Predicted effects of sequence edits in an antibody Fv against a bacterial cupin domain-containing protein

The target is a cupin domain-containing protein from bacteria; cupins share a barrel-shaped fold built from beta strands. The structures and binding effects reported here are all computed, and none has been measured.

Target sequence: MKTAAAQMNVSAAHACHGGTGSLVCREVHGDYTRPEAGIKFVHDDVLPPGASIGEHRHDGDEEFYYILEGSGEMTLDDETVAVQAGDFCFTRSGHRHSLRNTGTLPLRLLVVCAKN
Starting design, heavy and light variable domains: VH: QVQLQQSDAELVKPGASVKISCKASGYTFRFYQIHWVKQKPEQGLEWIGYIDLDEGQIKYNEKFKGKATLTADKSSSTAYMQLNSLTSEDSAVYFCKMSLISYWGQGTTLTVSS VL: DIVMTQSQKFMSTSLGNRVSVTCKASQNVAAFIAWFQQKPGQSPKTLIYSTSFRFSGVPDRFTGSGSGTDFTLTINNVQSEDLAEYFCQQYLDPPLTFGGGTKLEIK

Co-folded model of the target and the binder:
Amino acid sequence: MKTAAAQMNVSAAHACHGGTGSLVCREVHGDYTRPEAGIKFVHDDVLPPGASIGEHRHDGDEEFYYILEGSGEMTLDDETVAVQAGDFCFTRSGHRHSLRNTGTLPLRLLVVCAKN
Amino acid sequence: QVQLQQSDAELVKPGASVKISCKASGYTFRFYQIHWVKQKPEQGLEWIGYIDLDEGQIKYNEKFKGKATLTADKSSSTAYMQLNSLTSEDSAVYFCKMSLISYWGQGTTLTVSS
Amino acid sequence: DIVMTQSQKFMSTSLGNRVSVTCKASQNVAAFIAWFQQKPGQSPKTLIYSTSFRFSGVPDRFTGSGSGTDFTLTINNVQSEDLAEYFCQQYLDPPLTFGGGTKLEIK
């Protein structure tokens, strides 16, 4: 199956997971009609300067962020780490993460969430 | 195709309440925010607030706290906005919309007249 | 609150011309600007998001540009169906705020 870029839904949400500011989300893939599917979604997300995805815990799934553009600060459980374009951050079920754009440019990332 | 279908125009008396509905189709309702906007010809567009159906949070513009109450019924994919203690200043067209920047409903005209 | 200012309330042009609608934010909104078109008697439609990206189904004669506080919607080769009011909106942080609108007339 192919989804053309022009057919992808684009949305924006305020305070994602209790974070600050807004998040622009392009839905690259979302298969919410087949509960047996392993991949829950794939998003191409943009955080403006100062915005964040709030800290949250994964349960029954796992998720990675692949940083495409910009830089920021991520929490991984109790650890805070800097991230930049090309970095990969993986959060397994039972663990927590957050991401904040600490820079002055847009922070763009690929988000993939999979059931486990 | 994404569609937001709002309830019909309302003519009501001052002091009454009204509940405007917004039925969504063509996307997964529970994953997105529904925003509400007021439009008066001379005053332009005003953001009222949103209800987040994924995380459950509700955010209001301070100007509309106490005036507007946002709710939703996930089983019918329908969002609602109740407006209380109506006055002539509440006469406007009200829109629902999917997310901050996406699709708009057709609008619901509210006329408050004695 | 972030104030969005559209200094021109009315504009008039002819078919085939190029027209630019401007919008100024009271503070830096990075690229988080949308443009909406509202034809008489209709609901608004999203034209542009993130300053320069066209929403689904929008003709390529609509383009957006700018950054920070100064933004422009450009309509090339104006068509009769472009008779509408155009609004900018910032969506960096609530309360979401809209420009006052620019009504485009076609002679």

Residues are numbered sequentially along each chain. In the starting model, the antibody covers target strand V10 to H14 and the nearby loops. From CDR-H3, heavy-chain L100 pairs backbone to backbone with target A12, while the side chains of S99 and S102 hydrogen-bond to the backbone of A12 and V10. In CDR-H2, heavy-chain Y50, E55 and Q57 hydrogen-bond to the backbone of H14, H17 and A15. Heavy-chain Y32, in CDR-H1, sits against S11 and hydrogen-bonds to E27. The light chain adds F32 against P48, Y49 against V10, and Y91 against A12 and V24. Below, each variant is compared with the baseline, meaning the best design so far.

1. The binder with heavy-chain E55S and L100V and light-chain Y49S is predicted to underperform the baseline, which stays unchanged. In the baseline, E55 contacts H17, L100 covers A12 and A13, and Y49, a framework residue, touches V10. The variant's complex is not modelled with confidence, so its new contacts cannot be read. All three replacements are smaller, and lost reach is a plausible cause, but the edits cannot be separated.

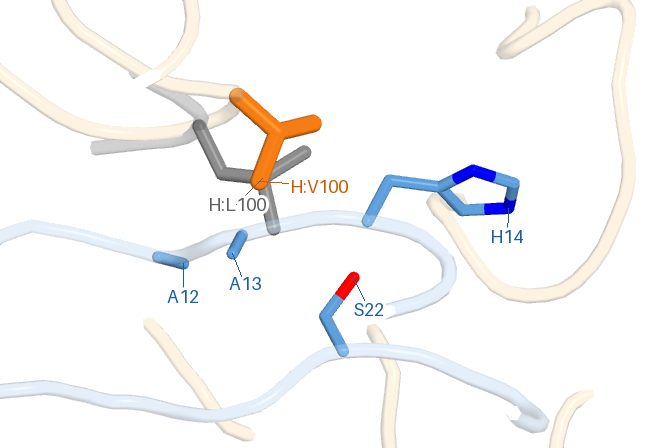
Heavy-chain L100V near target A12, A13, H14 and S22, with the old side chain in gray, the new one in orange and the target's residues in blue. Here and below, any dashes link polar atoms that lie close in one sampled model; the text goes by what most predictions agree on, which may be fewer bonds.

2. When introduced into this binder, light-chain F32Y and T51A improve predicted binding to the target, and both enter the baseline. Position 32, in CDR-L1, rests on P48 as either phenylalanine or tyrosine. Position 51, in CDR-L2, has no steady target contact before or after. The contacts therefore do not explain the gain, and neither edit can be credited alone.

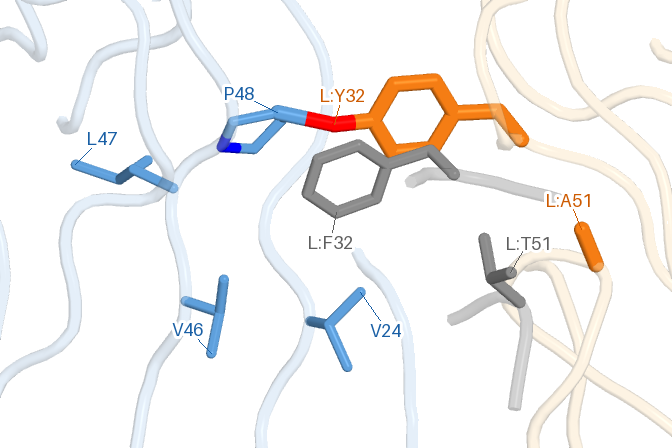
Light-chain F32Y and T51A near target V24, V46, L47 and P48.

3. Introduced into this binder, heavy-chain Y27E with light-chain S50N is a neutral change for predicted binding, and the baseline stays. Heavy-chain Y27, in CDR-H1, only grazes target N9, E27 and Y32; E27 in its place grazes N9 alone. Light-chain N50, in CDR-L2, settles against V24, which S50 scarcely met. Elsewhere, heavy-chain R30 gains contacts with C25 and H43, while heavy-chain Y32 loses its hydrogen bond to target E27 and E55 its packing against H17. These gains and losses may offset one another.

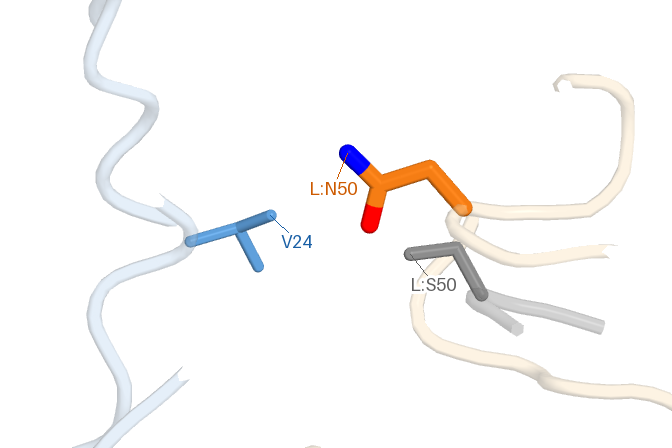
Light-chain S50N near target V24.

4. The binder with heavy-chain Y27N, E55H and L100Y is predicted to underperform the baseline by a wide margin, and none of the edits is kept. In the baseline, Y27 is peripheral, E55 hydrogen-bonds to H17, and L100 lies over A12, A13 and H14. The variant again lacks a confidently modelled complex. E55H replaces an acid facing a histidine with another histidine, a less complementary pairing that may contribute, although the three effects remain entangled.

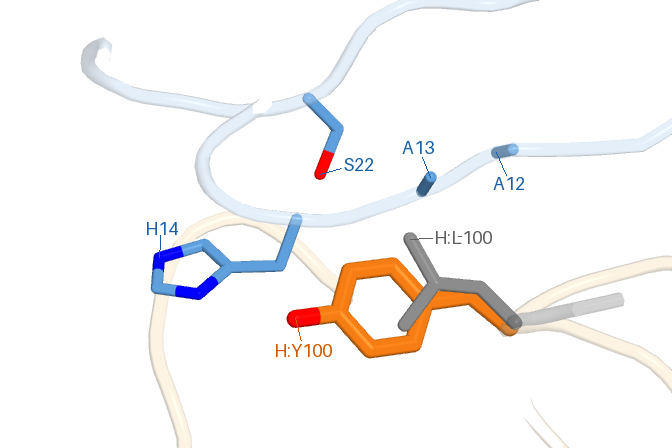
Heavy-chain L100Y near target A12, A13, H14 and S22.

5. When introduced into this binder, heavy-chain F31K and L100M with light-chain Y32F greatly improve predicted binding to the target. All three become part of the baseline, and light-chain position 32 returns to its starting phenylalanine. In CDR-H1, F31 lies against K40 and F41, whereas K31 contacts target Y32 and hydrogen-bonds to H43. M100 keeps the backbone pairing with A12 and the contacts with A13 and H14, and adds S22. Light-chain F32 touches V24 as well as P48. Methionine's long, flexible, nonpolar side chain may suit this surface, but the gain belongs to the set.

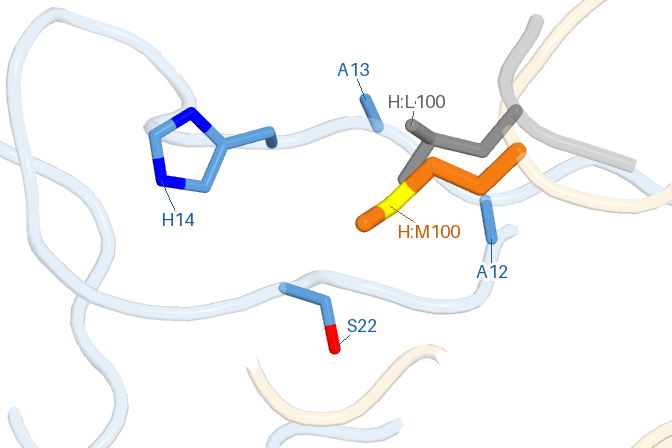
Heavy-chain L100M near target A12, A13, H14 and S22.

6. Introduced into this binder, light-chain Y49G is a large setback for predicted binding, and Y49 stays in the baseline. This framework tyrosine sits against V10 and V24 and hydrogen-bonds to R26; G49 has no steady target contact. Light-chain F55 picks up V10, while heavy-chain I101 loses S11. Because this is a single edit, the loss can be assigned to it, and the likely reason is that glycine has no side chain to replace the tyrosine's.

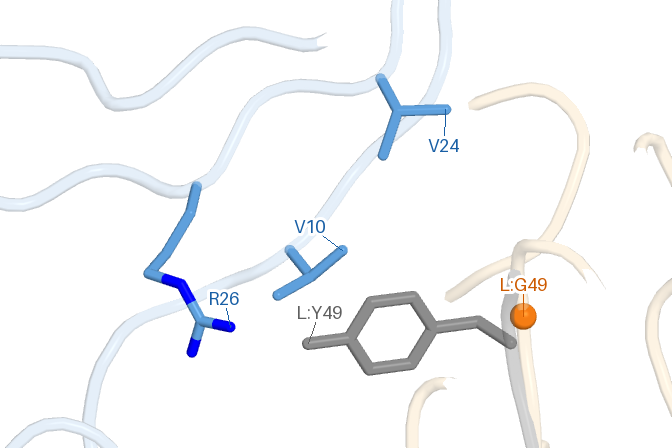
Light-chain Y49G near target V10, V24 and R26.

7. The binder with heavy-chain I101L and Y103R and light-chain L92V is predicted to underperform the baseline, which is retained. In CDR-H3, I101 covers S11 and A12, but L101 covers only A12; Y103 grazes N9, and R103 has no steady contact. In CDR-L3, L92 rests on P48, while V92 merely skims G21 and S22. Light-chain F32 gains V46 and F55 gains V10, but Y91 loses A12. Valine's shorter side chain may not reach P48, though the loss is shared among three edits.

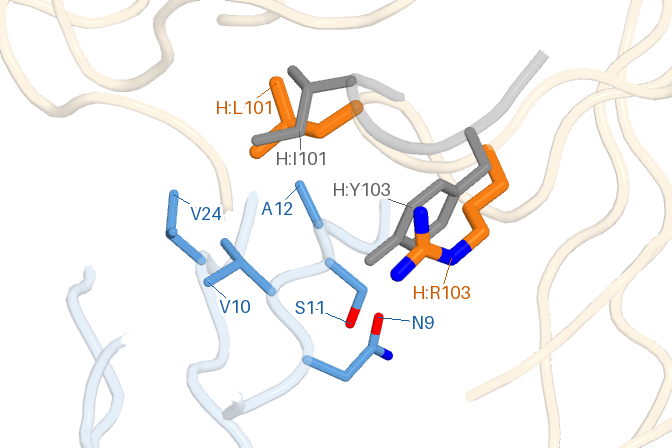
Heavy-chain I101L and Y103R near target N9, V10, S11, A12 and V24.

8. When introduced into this binder, heavy-chain R30Y, Y50H and S102T greatly impair predicted binding to the target, and the baseline stays. R30 only skims target Y32, and Y30 has no steady contact. Y50 both hydrogen-bonds to H14 and lies against it; H50 keeps only the packing. S102 hydrogen-bonds to the backbone of V10, a bond T102 does not keep. E55 also loses its hydrogen bond to H17. The combined loss of polar contacts is a reasonable explanation, with no single edit identified.

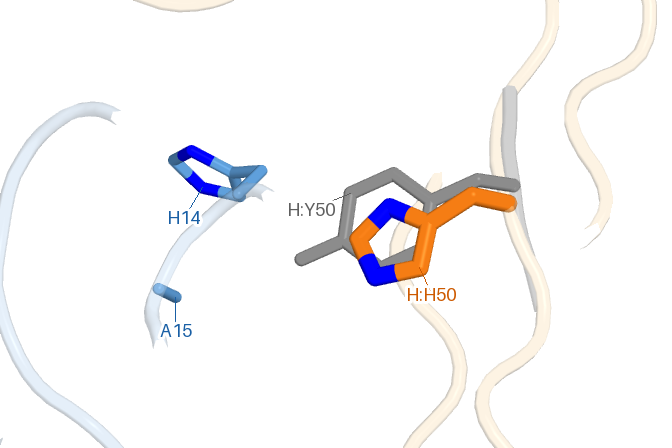
Heavy-chain Y50H near target H14 and A15.

9. Introduced into this binder, the heavy-chain trio K31Y, Y32T and M100N is a large setback for predicted binding, and none is carried forward. Y31 gains broad contact with A13, C16, L23, C25 and H43, replacing K31's contacts with target Y32 and H43. T32 loses both S11 and E27, while N100 keeps the backbone pairing with A12 but not the side-chain packing. S99 also lets go of A12. Smaller side chains at 32 and 100 may cost more than Y31 supplies, but the edits are not isolated.

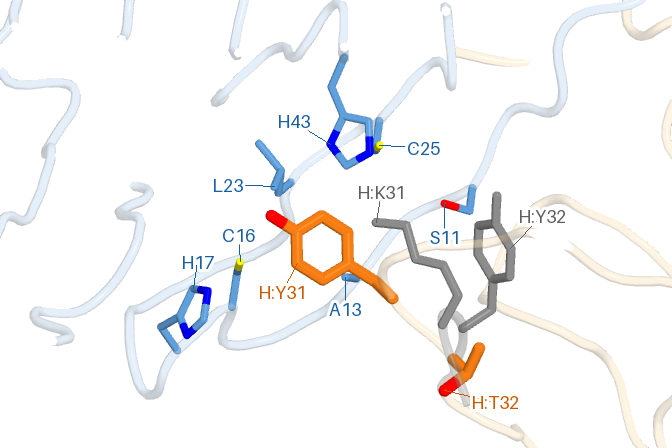
Heavy-chain K31Y and Y32T near target S11, A13, C16, H17, L23, C25 and H43.

10. The binder with heavy-chain T28P and Y32G is predicted to underperform the baseline, which does not change. P28 still rests against target Y32, as T28 does. G32 has no steady contact, so the packing on S11 and the hydrogen bond to E27 both disappear; K31 also loses target Y32. Removing the tyrosine side chain at 32 is the likelier cause, though T28P is not ruled out.

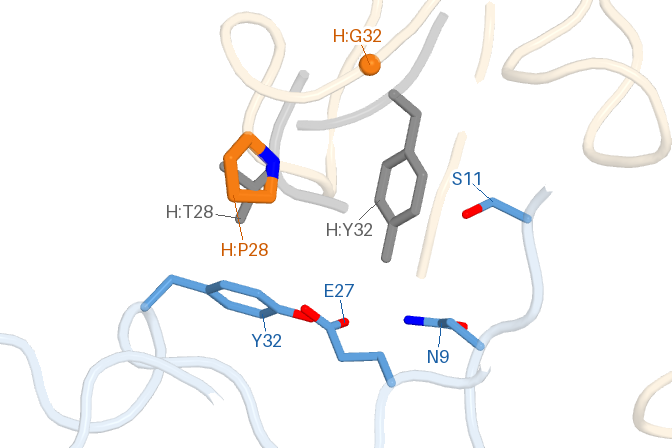
Heavy-chain Y32G and T28P near target N9, S11, E27 and Y32.

11. When introduced into this binder, light-chain A30W improves predicted binding to the target and joins the baseline. In CDR-L1, A30 only brushes P49, whereas W30 covers P49 and P106. Nearby, F32 gains V46, F55 gains V10, and the backbone of L92 hydrogen-bonds to S22. As the only edit, A30W can be credited; a large aromatic surface against prolines is a sensible explanation.

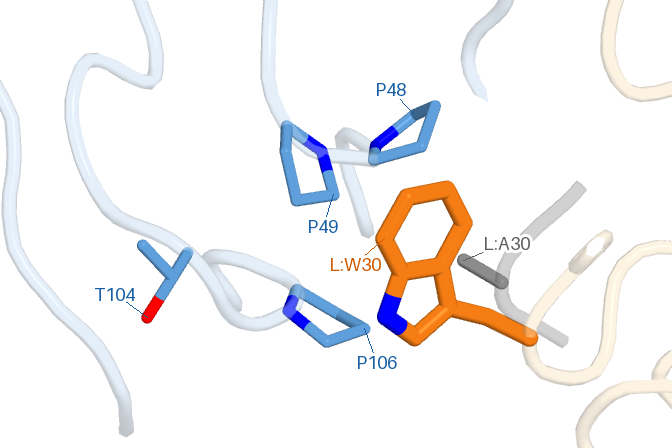
Light-chain A30W near target P48, P49, T104 and P106.

12. Introduced into this binder, heavy-chain S99D with light-chain I33L and Y91F is a neutral change for predicted binding, so the baseline stays. D99 keeps the hydrogen bond to the backbone of A12 and the contact with S11. Position 33 has no steady target contact in either form. F91 retains A12 and its backbone hydrogen bond to S22 but loses V24. The main contacts largely survive, consistent with little net change.

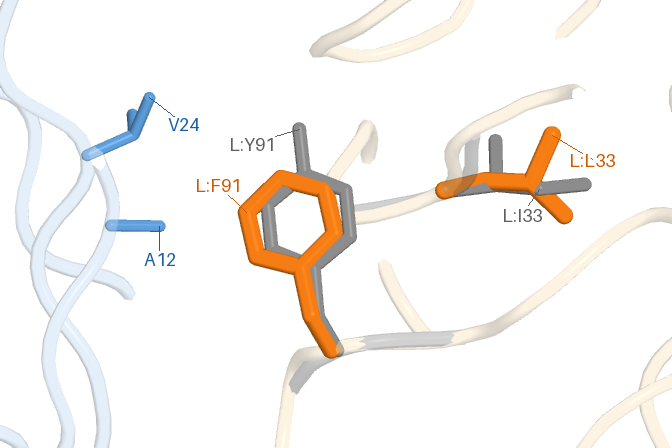
Light-chain Y91F and I33L near target A12 and V24.

13. The binder with heavy-chain M100S and light-chain Y91F and L92D is predicted to underperform the baseline by a wide margin, and no edit is kept. S100 loses the backbone pairing with A12 and only grazes that residue, where M100 also covers A13, H14 and S22. F91 preserves all of Y91's contacts. D92 loses P48 and the backbone hydrogen bond to S22, and W30 loses P106. Small or charged side chains replacing nonpolar ones at 100 and 92 probably matter, in unknown proportion.

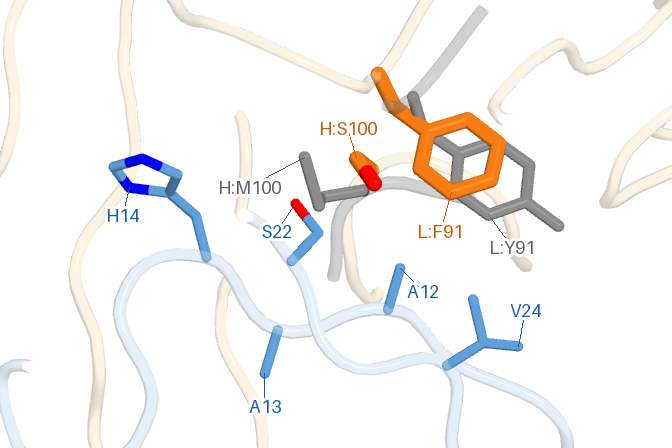
Light-chain Y91F and heavy-chain M100S near target A12, A13, H14, S22 and V24.

14. When introduced into this binder, heavy-chain S99D with light-chain I33L impairs predicted binding to the target, and the baseline remains. Here D99 still touches S11 but loses the hydrogen bond to the backbone of A12, the probable cost. Position 33 again has no steady contact. This pair also appears in variant 12, where Y91F accompanies it and the result is neutral, so Y91F may compensate in that setting; its contacts do not show how.

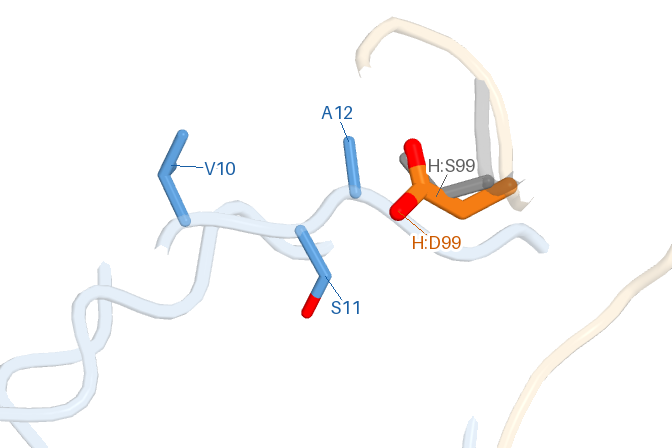
Heavy-chain S99D near target V10, S11 and A12.

15. Introduced into this binder, heavy-chain S99A with light-chain Y49E is a setback for predicted binding, and neither edit is adopted. A99 only grazes S11 and A12, and without a hydroxyl it cannot keep the side-chain hydrogen bond to A12. E49 still touches V10. Heavy-chain Y32 gains a hydrogen bond to N9, but I101 loses S11 and light-chain F55 loses V10. The two edits' shares cannot be separated.

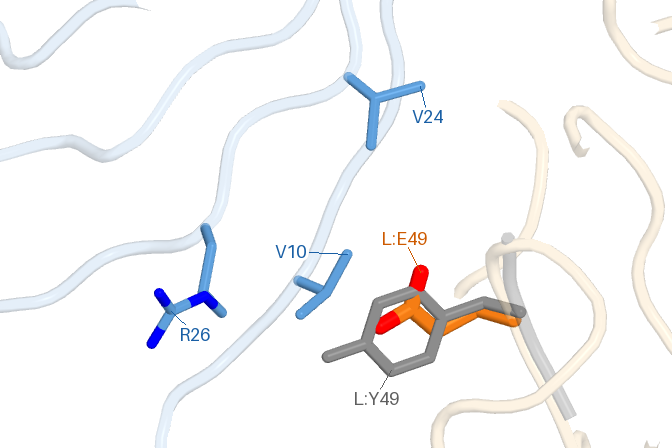
Light-chain Y49E near target V10, V24 and R26.

The best design overall is the baseline set by variant 11. It differs from the start by heavy-chain F31K and L100M and light-chain A30W and T51A, and is predicted to bind far better than the start. Its interface is modelled with confidence, and K31 now forms a salt bridge with target E27.

Final design, heavy and light variable domains: VH: QVQLQQSDAELVKPGASVKISCKASGYTFRKYQIHWVKQKPEQGLEWIGYIDLDEGQIKYNEKFKGKATLTADKSSSTAYMQLNSLTSEDSAVYFCKMSMISYWGQGTTLTVSS VL: DIVMTQSQKFMSTSLGNRVSVTCKASQNVWAFIAWFQQKPGQSPKTLIYSASFRFSGVPDRFTGSGSGTDFTLTINNVQSEDLAEYFCQQYLDPPLTFGGGTKLEIK

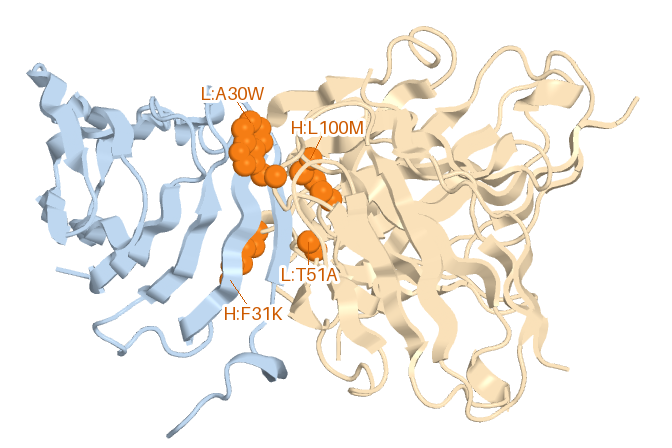
The whole final complex, with the target in pale blue, the binder in pale orange and the side chains that differ from the start as orange spheres.

What this target wants from a binder, as far as the predictions show, is a close fit along strand V10 to H14 with nonpolar support at its edges. At heavy-chain 100, they favor a long, flexible, nonpolar side chain: methionine appears in the strongest gain, while valine, tyrosine, asparagine and serine all appear in losing variants, always alongside other edits. Heavy-chain 99 favors a small polar residue able to bond to the backbone of A12; serine is safest, and aspartate gives mixed results. Heavy-chain Y32 is best kept for S11 and E27, and lysine at 31 suits the acidic E27 nearby. Keeping Y50, E55 and S102 is also favored, although their replacements were never tested alone.

On the light chain, the clearest lessons come from single edits: position 49 needs a substantial side chain, preferably tyrosine, and position 30 gains from tryptophan against P49 and P106. Leucine at 92 looks better than valine or aspartate, with less certainty. Phenylalanine at 91 appears tolerable. The predictions advise against shrinking side chains at the center of the interface, or trading its nonpolar contacts for polar or charged ones.